User: Which surface of the sporulation protein YqfC, from Bacillota, does this nanobody cover?

Target: MPRVQNIKKQFARFMDLPSEAVMNTAEVRVVGHMEVTITNHRGLVEYTTTVVRVNSPQGTIVVSGKGLFIEYLSHDELKLGGKIAGIDLQ

Starting nanobody: QVQLQESGGGLVQAGGSLRLSCAVSGSFSRILGMGWYRQAPGKQREFVASILDSGKTFYRDSVKGRFTISRDNAKNTVYLQMNSLKPEDTAVYYCNAIVIGADDSALVDDYWGQGTQVTVSS

Structure prediction before any mutation:
């Protein structure tokens, strides 16, 4: 089926596109050790300069580092700057 | 406890303007950001505009240049100036605030207003 093939064909890029199942999934994008973007999250829970905790449909996402700060914040999208040390999916 | 109260909605002709307000009251230590979202019947709630505590602003592409978000820190109030309104802007507009609670500088809460109707007739 073309729709099934399109979903499978797009799987490697699902963080950018189009299935309703994929659209209900948090995506985490990391640029070097400097920037993390989390989209389709379910709420920022904890925010410090060393730990940022975010709920997602698949569990809690924990970003650790130094000098963490918010570059962009909306209800369901978060962009963090600073020195990123780790990302833990709980 | 935090409460958000929207005002300023109404009926307006296409090409017209409205200014929405959202006042934050209650107990909190810090507002990290405030924003406006909208929801038309049968559609998902969508982002419109936001402003961070730094003053930086962000807009949905379809409203950029027509809508302006601003803030009055003394009143804990955010405004959305909506110009050149189109029928496609018709929706219930919700204010959102993301705050650090009154006695904990690390824990974050997310609050919503009840919504204010904006109707743009052609």
């Amino acid at each position: 089926m073309p729709r099934v093939q399109n979903i499978k064909k797009q799987f490697a890029r699902f963080m950018d596109l189009p299935s309703e199942a994929v659209m209900n999934t948090a995506e985490v994008r990391v640029v070097g050790h400097m920037e993390v973007t989390i989209t389709n999250h379910r709420g920022l829970v904890e925010y410090t300069t060393t730990v940022v905790r975010v709920n997602s449909p698949q569990g809690t996402i924990v970003v650790s580092g130094k000098g963490l700060f918010i570059e962009y914040l909306s209800h369901d999208e978060l962009k963090l700057g600073g020195k990123i040390a780790g990302i833990d999916l709980q | 406890q935090v409460q958000l109260q929207e005002s300023g909605g109404g009926l307006v002709q296409a090409g017209g303007s409205l200014r929405l307000s959202c006042a934050v009251s209650g107990s909190f230590s810090r507002i990290l950001g405030m924003g406006w979202y909208r929801q038309a019947p049968g559609k998902q709630r969508e982002f419109v505009a936001s402003i961070l505590d730094s003053g930086k602003t962000f807009y949905r592409d379809s409203v950029k240049g027509r809508f302006t978000i601003s803030r009055d820190n003394a009143k804990n109030t955010v405004y959305l100036q909506m110009n050149s309104l189109k029928p496609e802007d018709t929706a219930v507009y919700y204010c959102n605030a993301i705050v650090i609670g009154a006695d904990d500088s690390a824990l974050v809460d997310d609050y919503w207003g009840q919504g204010t109707q904006v109707t743009v007739s052609s």

Reply: It covers two stretches of strand and adjoining loop, around target Leu44 to Tyr47 and Ile70 to His75. Each chain is numbered sequentially, without an antibody scheme. All structures and binding outcomes here are computed, not measured. Each candidate is compared with the reference, the best design so far.

User: Would Phe58Arg/Asp103Glu be a gain or a loss for binding?

Reply: A large predicted loss. Binder Phe58 in CDR2 rests against target Tyr72, while Asp103 in CDR3 has no steady contact. The candidate has no reliable pose, and neither mutation can be blamed alone.

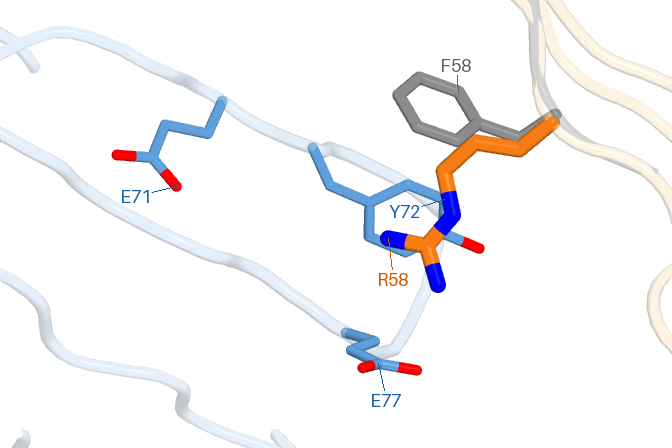
Phe58Arg overlaid on the reference pose near target Glu71, Tyr72 and Glu77, with the old side chain gray, the new orange and target residues blue. Throughout, dashed lines are the polar contacts of just the one model drawn; the text counts only contacts that most of the models share.

User: How does Ala106Val alter recognition of the target?

Reply: Predicted recognition worsens sharply. Ala106 in CDR3 forms a backbone-to-backbone hydrogen bond with target Tyr47. With valine no convincing complex emerges, perhaps because a bulkier side chain crowds that pairing.

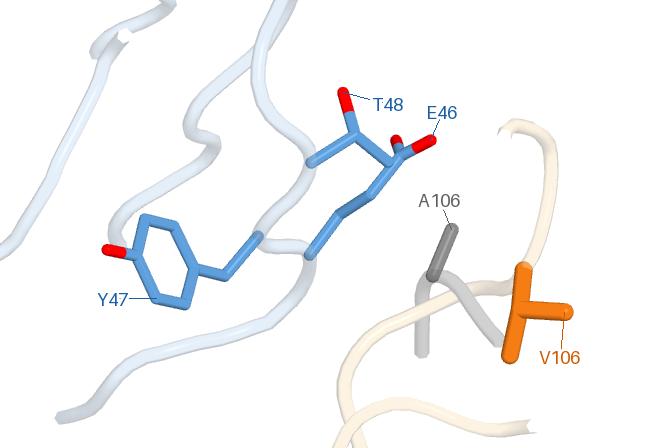
Ala106Val beside target Glu46, Tyr47 and Thr48.

User: Does Phe58Arg/Gly101Glu hurt binding?

Reply: Yes, badly, in the prediction. The binder gives up its ring against target Tyr72 and a CDR3 glycine with no steady contact. No dependable pose remains to show which matters.

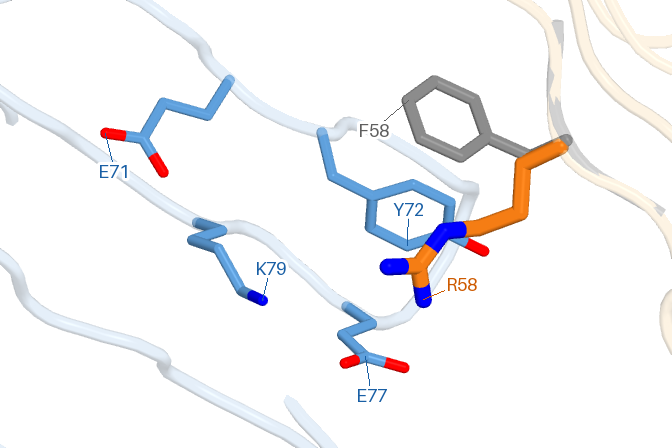
Phe58Arg overlaid near target Glu71, Tyr72, Glu77 and Lys79.

User: Would Met34Ala/Phe58Arg/Gly101Glu be a gain or a loss?

Reply: A large computed loss. Also shortening Met34, a CDR1 residue with no steady target contact, still leaves the binder's placement uncertain.

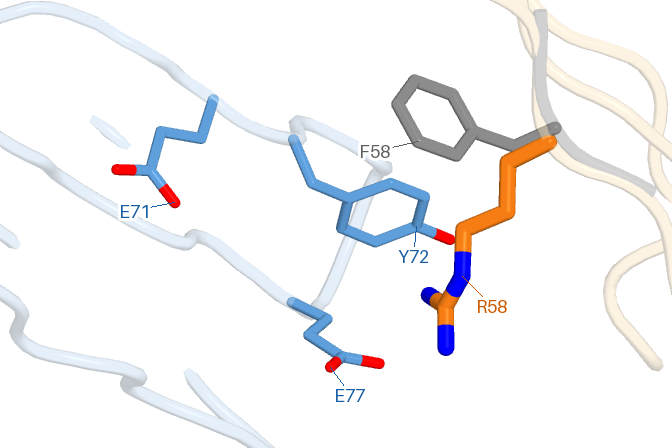
Phe58Arg overlaid near target Glu71, Tyr72 and Glu77.

User: How does Gly33Ala/Ser54Asn alter recognition?

Reply: Predicted recognition improves, and this becomes the reference. Gly33 in CDR1 only grazes target Leu73, whereas alanine's methyl group packs against it. CDR2 position 54 has no steady contact before or after, so the packing is the likelier cause, though it is not isolated.

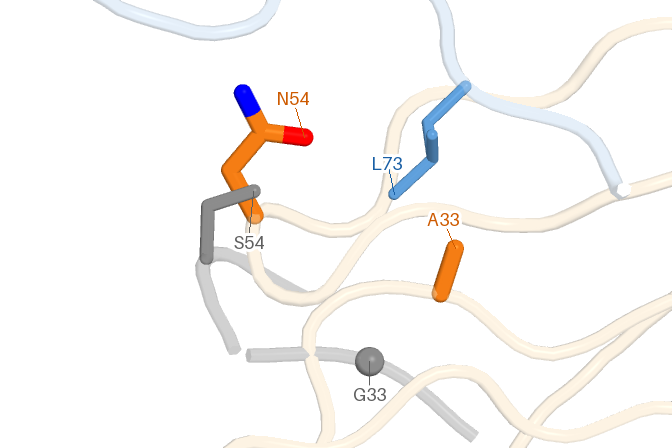
Gly33Ala/Ser54Asn with target Leu73.

User: Does Met34Ala/Phe58Arg/Asp103Glu hurt binding?

Reply: No, it is predicted to help, and all three mutations carry forward. Binder Arg58 lies against target Tyr72, hydrogen-bonds to it and forms a salt bridge with target Glu77. The other two positions still make no steady contact. Binder Leu32 gains target Ile70, while binder Phe47 and Leu107 lose target Ser74 and Glu46, respectively. The earlier arginine candidates lack Gly33Ala/Ser54Asn, so the arginine's value may depend on the surrounding sequence.

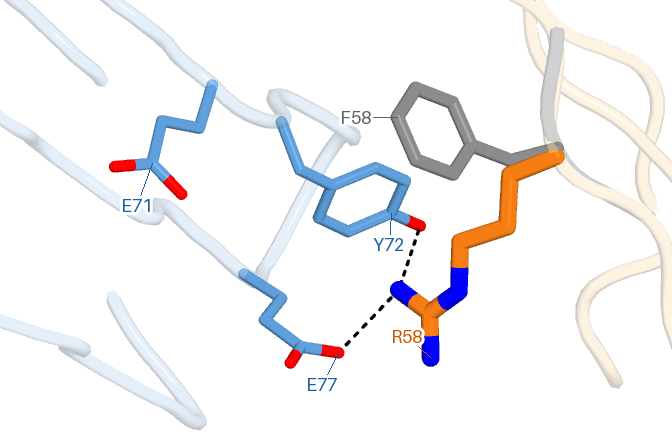
Phe58Arg beside target Glu71, Tyr72 and Glu77.

User: Would Arg58Met/Asp109Ser be a gain or a loss?

Reply: A predicted loss. Methionine packs against target Tyr72 and Leu73 but gives up the hydrogen bond and salt bridge, which suggests those polar contacts matter. CDR3 position 109 also loses a faint contact with target Leu44.

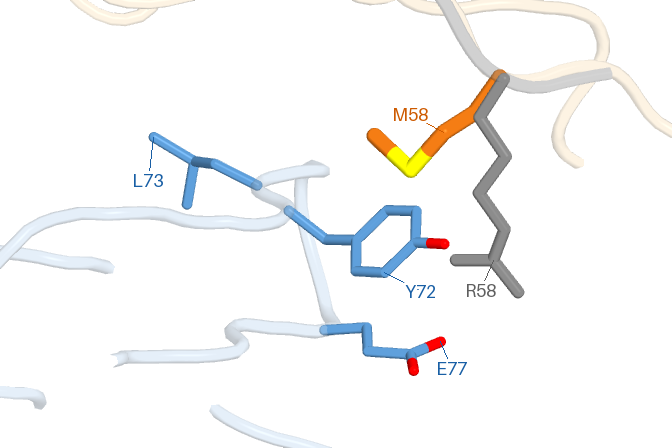
Arg58Met beside target Tyr72, Leu73 and Glu77.

User: How does Ser50Ile/Ala106Leu alter recognition?

Reply: Modelled recognition worsens greatly, with no trustworthy pose. Ser50 in CDR2 just brushes target Tyr72 and Leu73, and binder Ala106 pairs with the target backbone. Either site may lack room for a larger side chain.

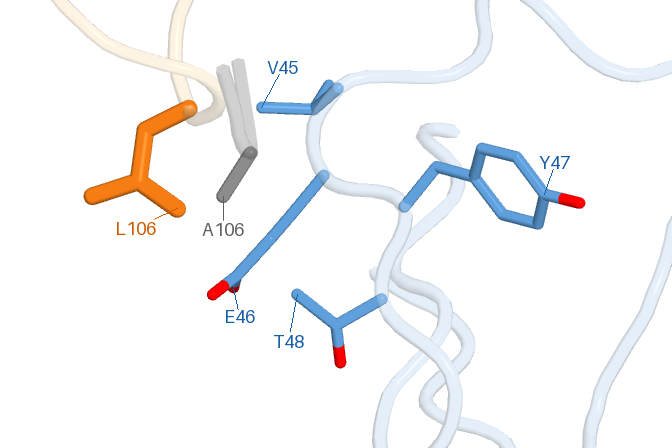
Ala106Leu overlaid near target Val45, Glu46, Tyr47 and Thr48.

User: Does Val108Ala/Asp110Glu hurt binding?

Reply: Yes, predicted binding suffers heavily. In CDR3, Val108 nestles against target Leu44 and Val45 and pairs with the latter's backbone, while Asp110 hydrogen-bonds to target His75. Lost hydrophobic packing could explain why no clear pose emerges, but this candidate cannot separate the mutations.

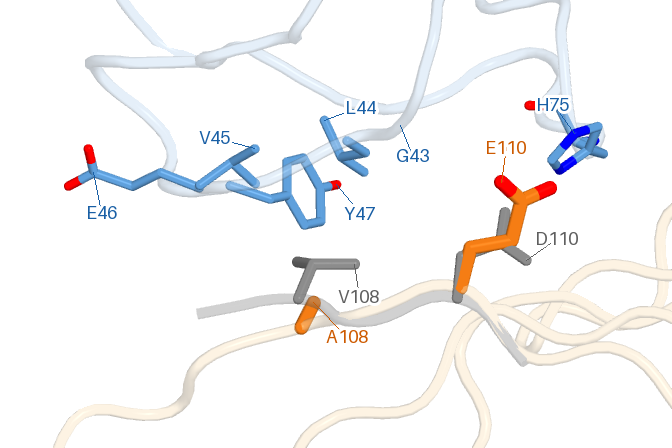
Val108Ala/Asp110Glu overlaid near target Leu44, Val45 and His75.

User: Would Ile100Ala be a gain or a loss?

Reply: A large predicted loss, leaving no reliable pose. Contacts do not explain it, since binder Ile100 has no steady target partner. It may support the shape of CDR3.

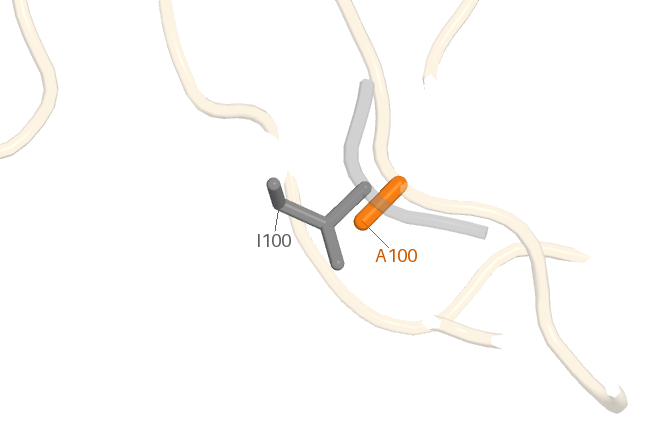
Ile100Ala overlaid on the reference pose, with no target residue near enough to draw.

User: How does Leu32Gly/Ser50Gly/Asp110Gly alter recognition?

Reply: Computed recognition is far worse, and the binder cannot be placed with confidence. The glycines remove CDR1 Leu32's side chain from target Tyr47, Ile70 and Leu73, along with the serine hydroxyl and the acid that bonds to target His75. Added flexibility may also contribute.

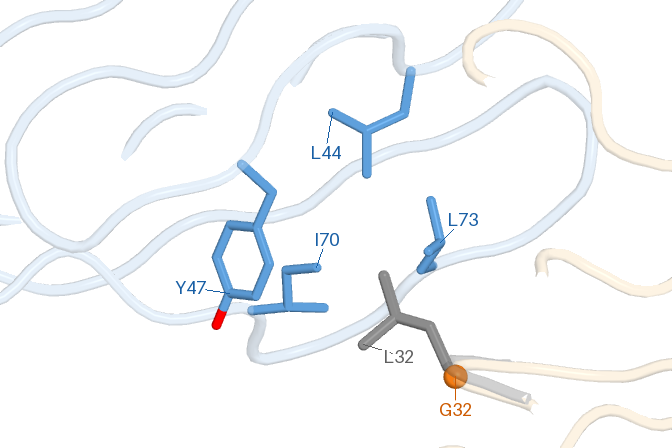
Leu32Gly overlaid near target Leu44, Tyr47, Ile70 and Leu73.

User: Does Asn96Asp/Ile98Leu/Leu107Phe hurt binding?

Reply: Yes, it is predicted to. In CDR3, Ile98 sits against target Leu73 and Ser74, whereas leucine scarcely reaches Leu73. Position 96 loses a faint contact with target His75, and 107 still only skims target Val45. The pose shifts, pulling binder Leu32 and Ala33 off Leu73 and breaking framework Tyr37's hydrogen bond to the His75 backbone, which plausibly explains the loss.

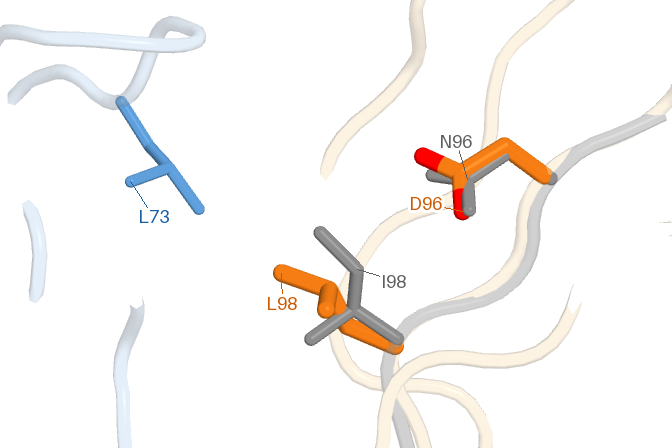
Asn96Asp/Ile98Leu near target Leu73, with the old binder laid onto the new pose.

User: Would Ala33Arg be a gain or a loss?

Reply: A large modelled loss. Arginine keeps the packing against target Leu73 and adds a hydrogen bond to its backbone, but the pose moves. Binder Leu32 leaves Leu73, binder Leu52 leaves target Ile70, and Tyr37 loses its bond to target His75. Arginine seems too large here.

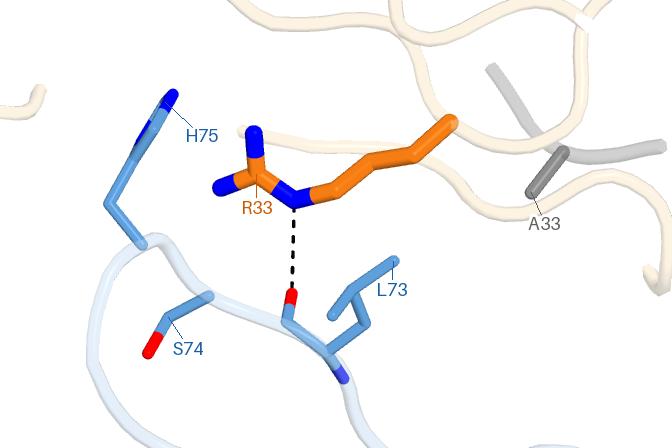
Ala33Arg beside target Leu73, Ser74 and His75.

User: How does Ser50Glu alter recognition?

Reply: Predicted recognition worsens sharply, with no credible pose. Serine lightly touches target Tyr72 and Leu73, and glutamate probably forces bulk and charge into that narrow space.

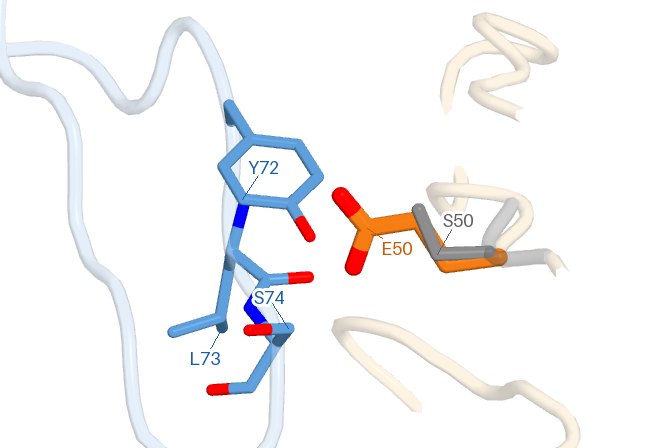
Ser50Glu overlaid near target Tyr72, Leu73 and Ser74.

User: Does Asp110Glu alone hurt binding?

Reply: No, it greatly helps predicted binding and joins the reference. Glutamate keeps the hydrogen bond to target His75 and now also packs against it, presumably thanks to its extra methylene, although binder Ile98 loses target Ser74. This points to Val108Ala as the liability in the earlier pair.

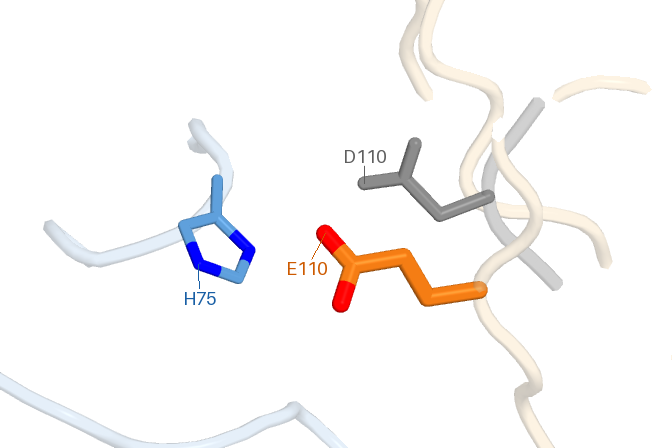
Asp110Glu beside target His75.

User: Would Leu52Asn/Lys56Phe be a gain or a loss?

Reply: A predicted gain, and both CDR2 mutations carry forward. Leu52 rests on target Ile70 and Leu73, whereas asparagine meets Tyr72 and Leu73 and hydrogen-bonds to the latter's backbone. Lys56 hardly reaches target Glu71, while phenylalanine lies against Tyr72. Binder Asn54 now bonds to the backbone of target Ile70 and Glu71, Ile98 regains target Ser74, and Leu32 loses target Ile70. Amides suit an exposed strand backbone and a ring suits tyrosine, so either mutation may contribute.

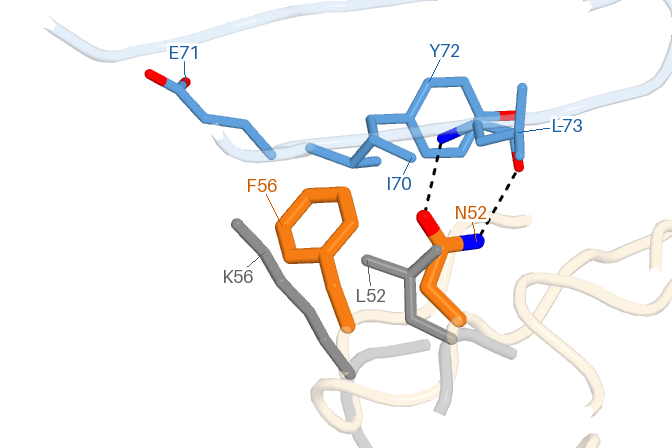
Leu52Asn/Lys56Phe beside target Ile70, Glu71, Tyr72 and Leu73.

User: How does Arg30Thr alter recognition?

Reply: Predicted recognition is essentially unchanged, so the reference stays. Arg30 in CDR1 only grazes target Tyr47, and threonine loses that contact at little apparent cost.

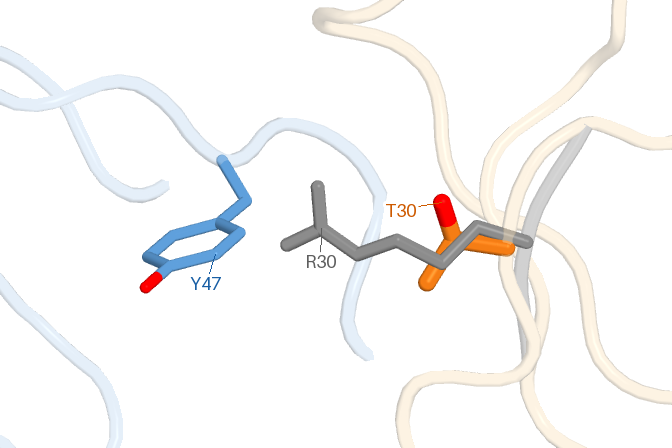
Arg30Thr near target Tyr47.

User: Which design is best overall?

Reply: The one carrying Gly33Ala/Met34Ala/Leu52Asn/Ser54Asn/Lys56Phe/Phe58Arg/Asp103Glu/Asp110Glu. It is predicted to bind far better than the start, with a confidently modelled interface.

Final nanobody: QVQLQESGGGLVQAGGSLRLSCAVSGSFSRILAAGWYRQAPGKQREFVASINDNGFTRYRDSVKGRFTISRDNAKNTVYLQMNSLKPEDTAVYYCNAIVIGAEDSALVDEYWGQGTQVTVSS

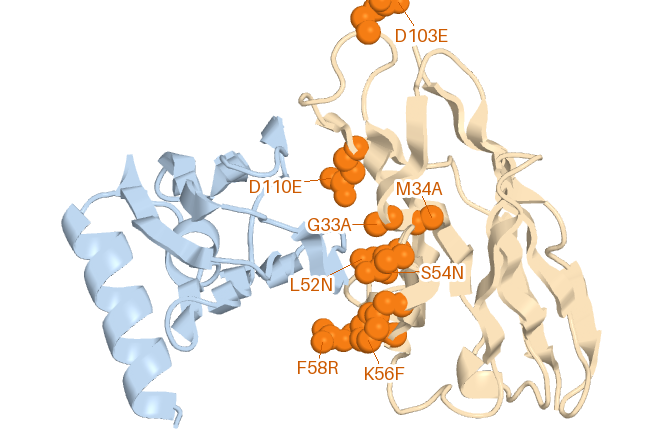
The whole final complex, with the target pale blue, the binder pale orange and side chains that differ from the start as orange spheres.

User: What does this target want from a binder?

Reply: The predictions favor nonpolar packing around target Leu73, supplied by binder Leu32, a small Ala33 and Ile98. In CDR2 they favor asparagines at 52 and 54 to bond with the target backbone, an aromatic Phe56 and the hydroxyl of Ser50 at target Tyr72, and, in this setting, Arg58 reaching target Glu77.

At target His75 they prefer glutamate to aspartate at binder position 110, alongside framework Tyr37, Arg45 and Trp112. Binder Ala106 and Val108 pair with the backbone of target Tyr47 and Val45, with a small side chain favored at 106 and a larger hydrophobic one at 108.

The predictions argue against bulk at binder positions 33, 50 and 106, and against trimming Val108 or Ile100, even though the latter makes no steady target contact.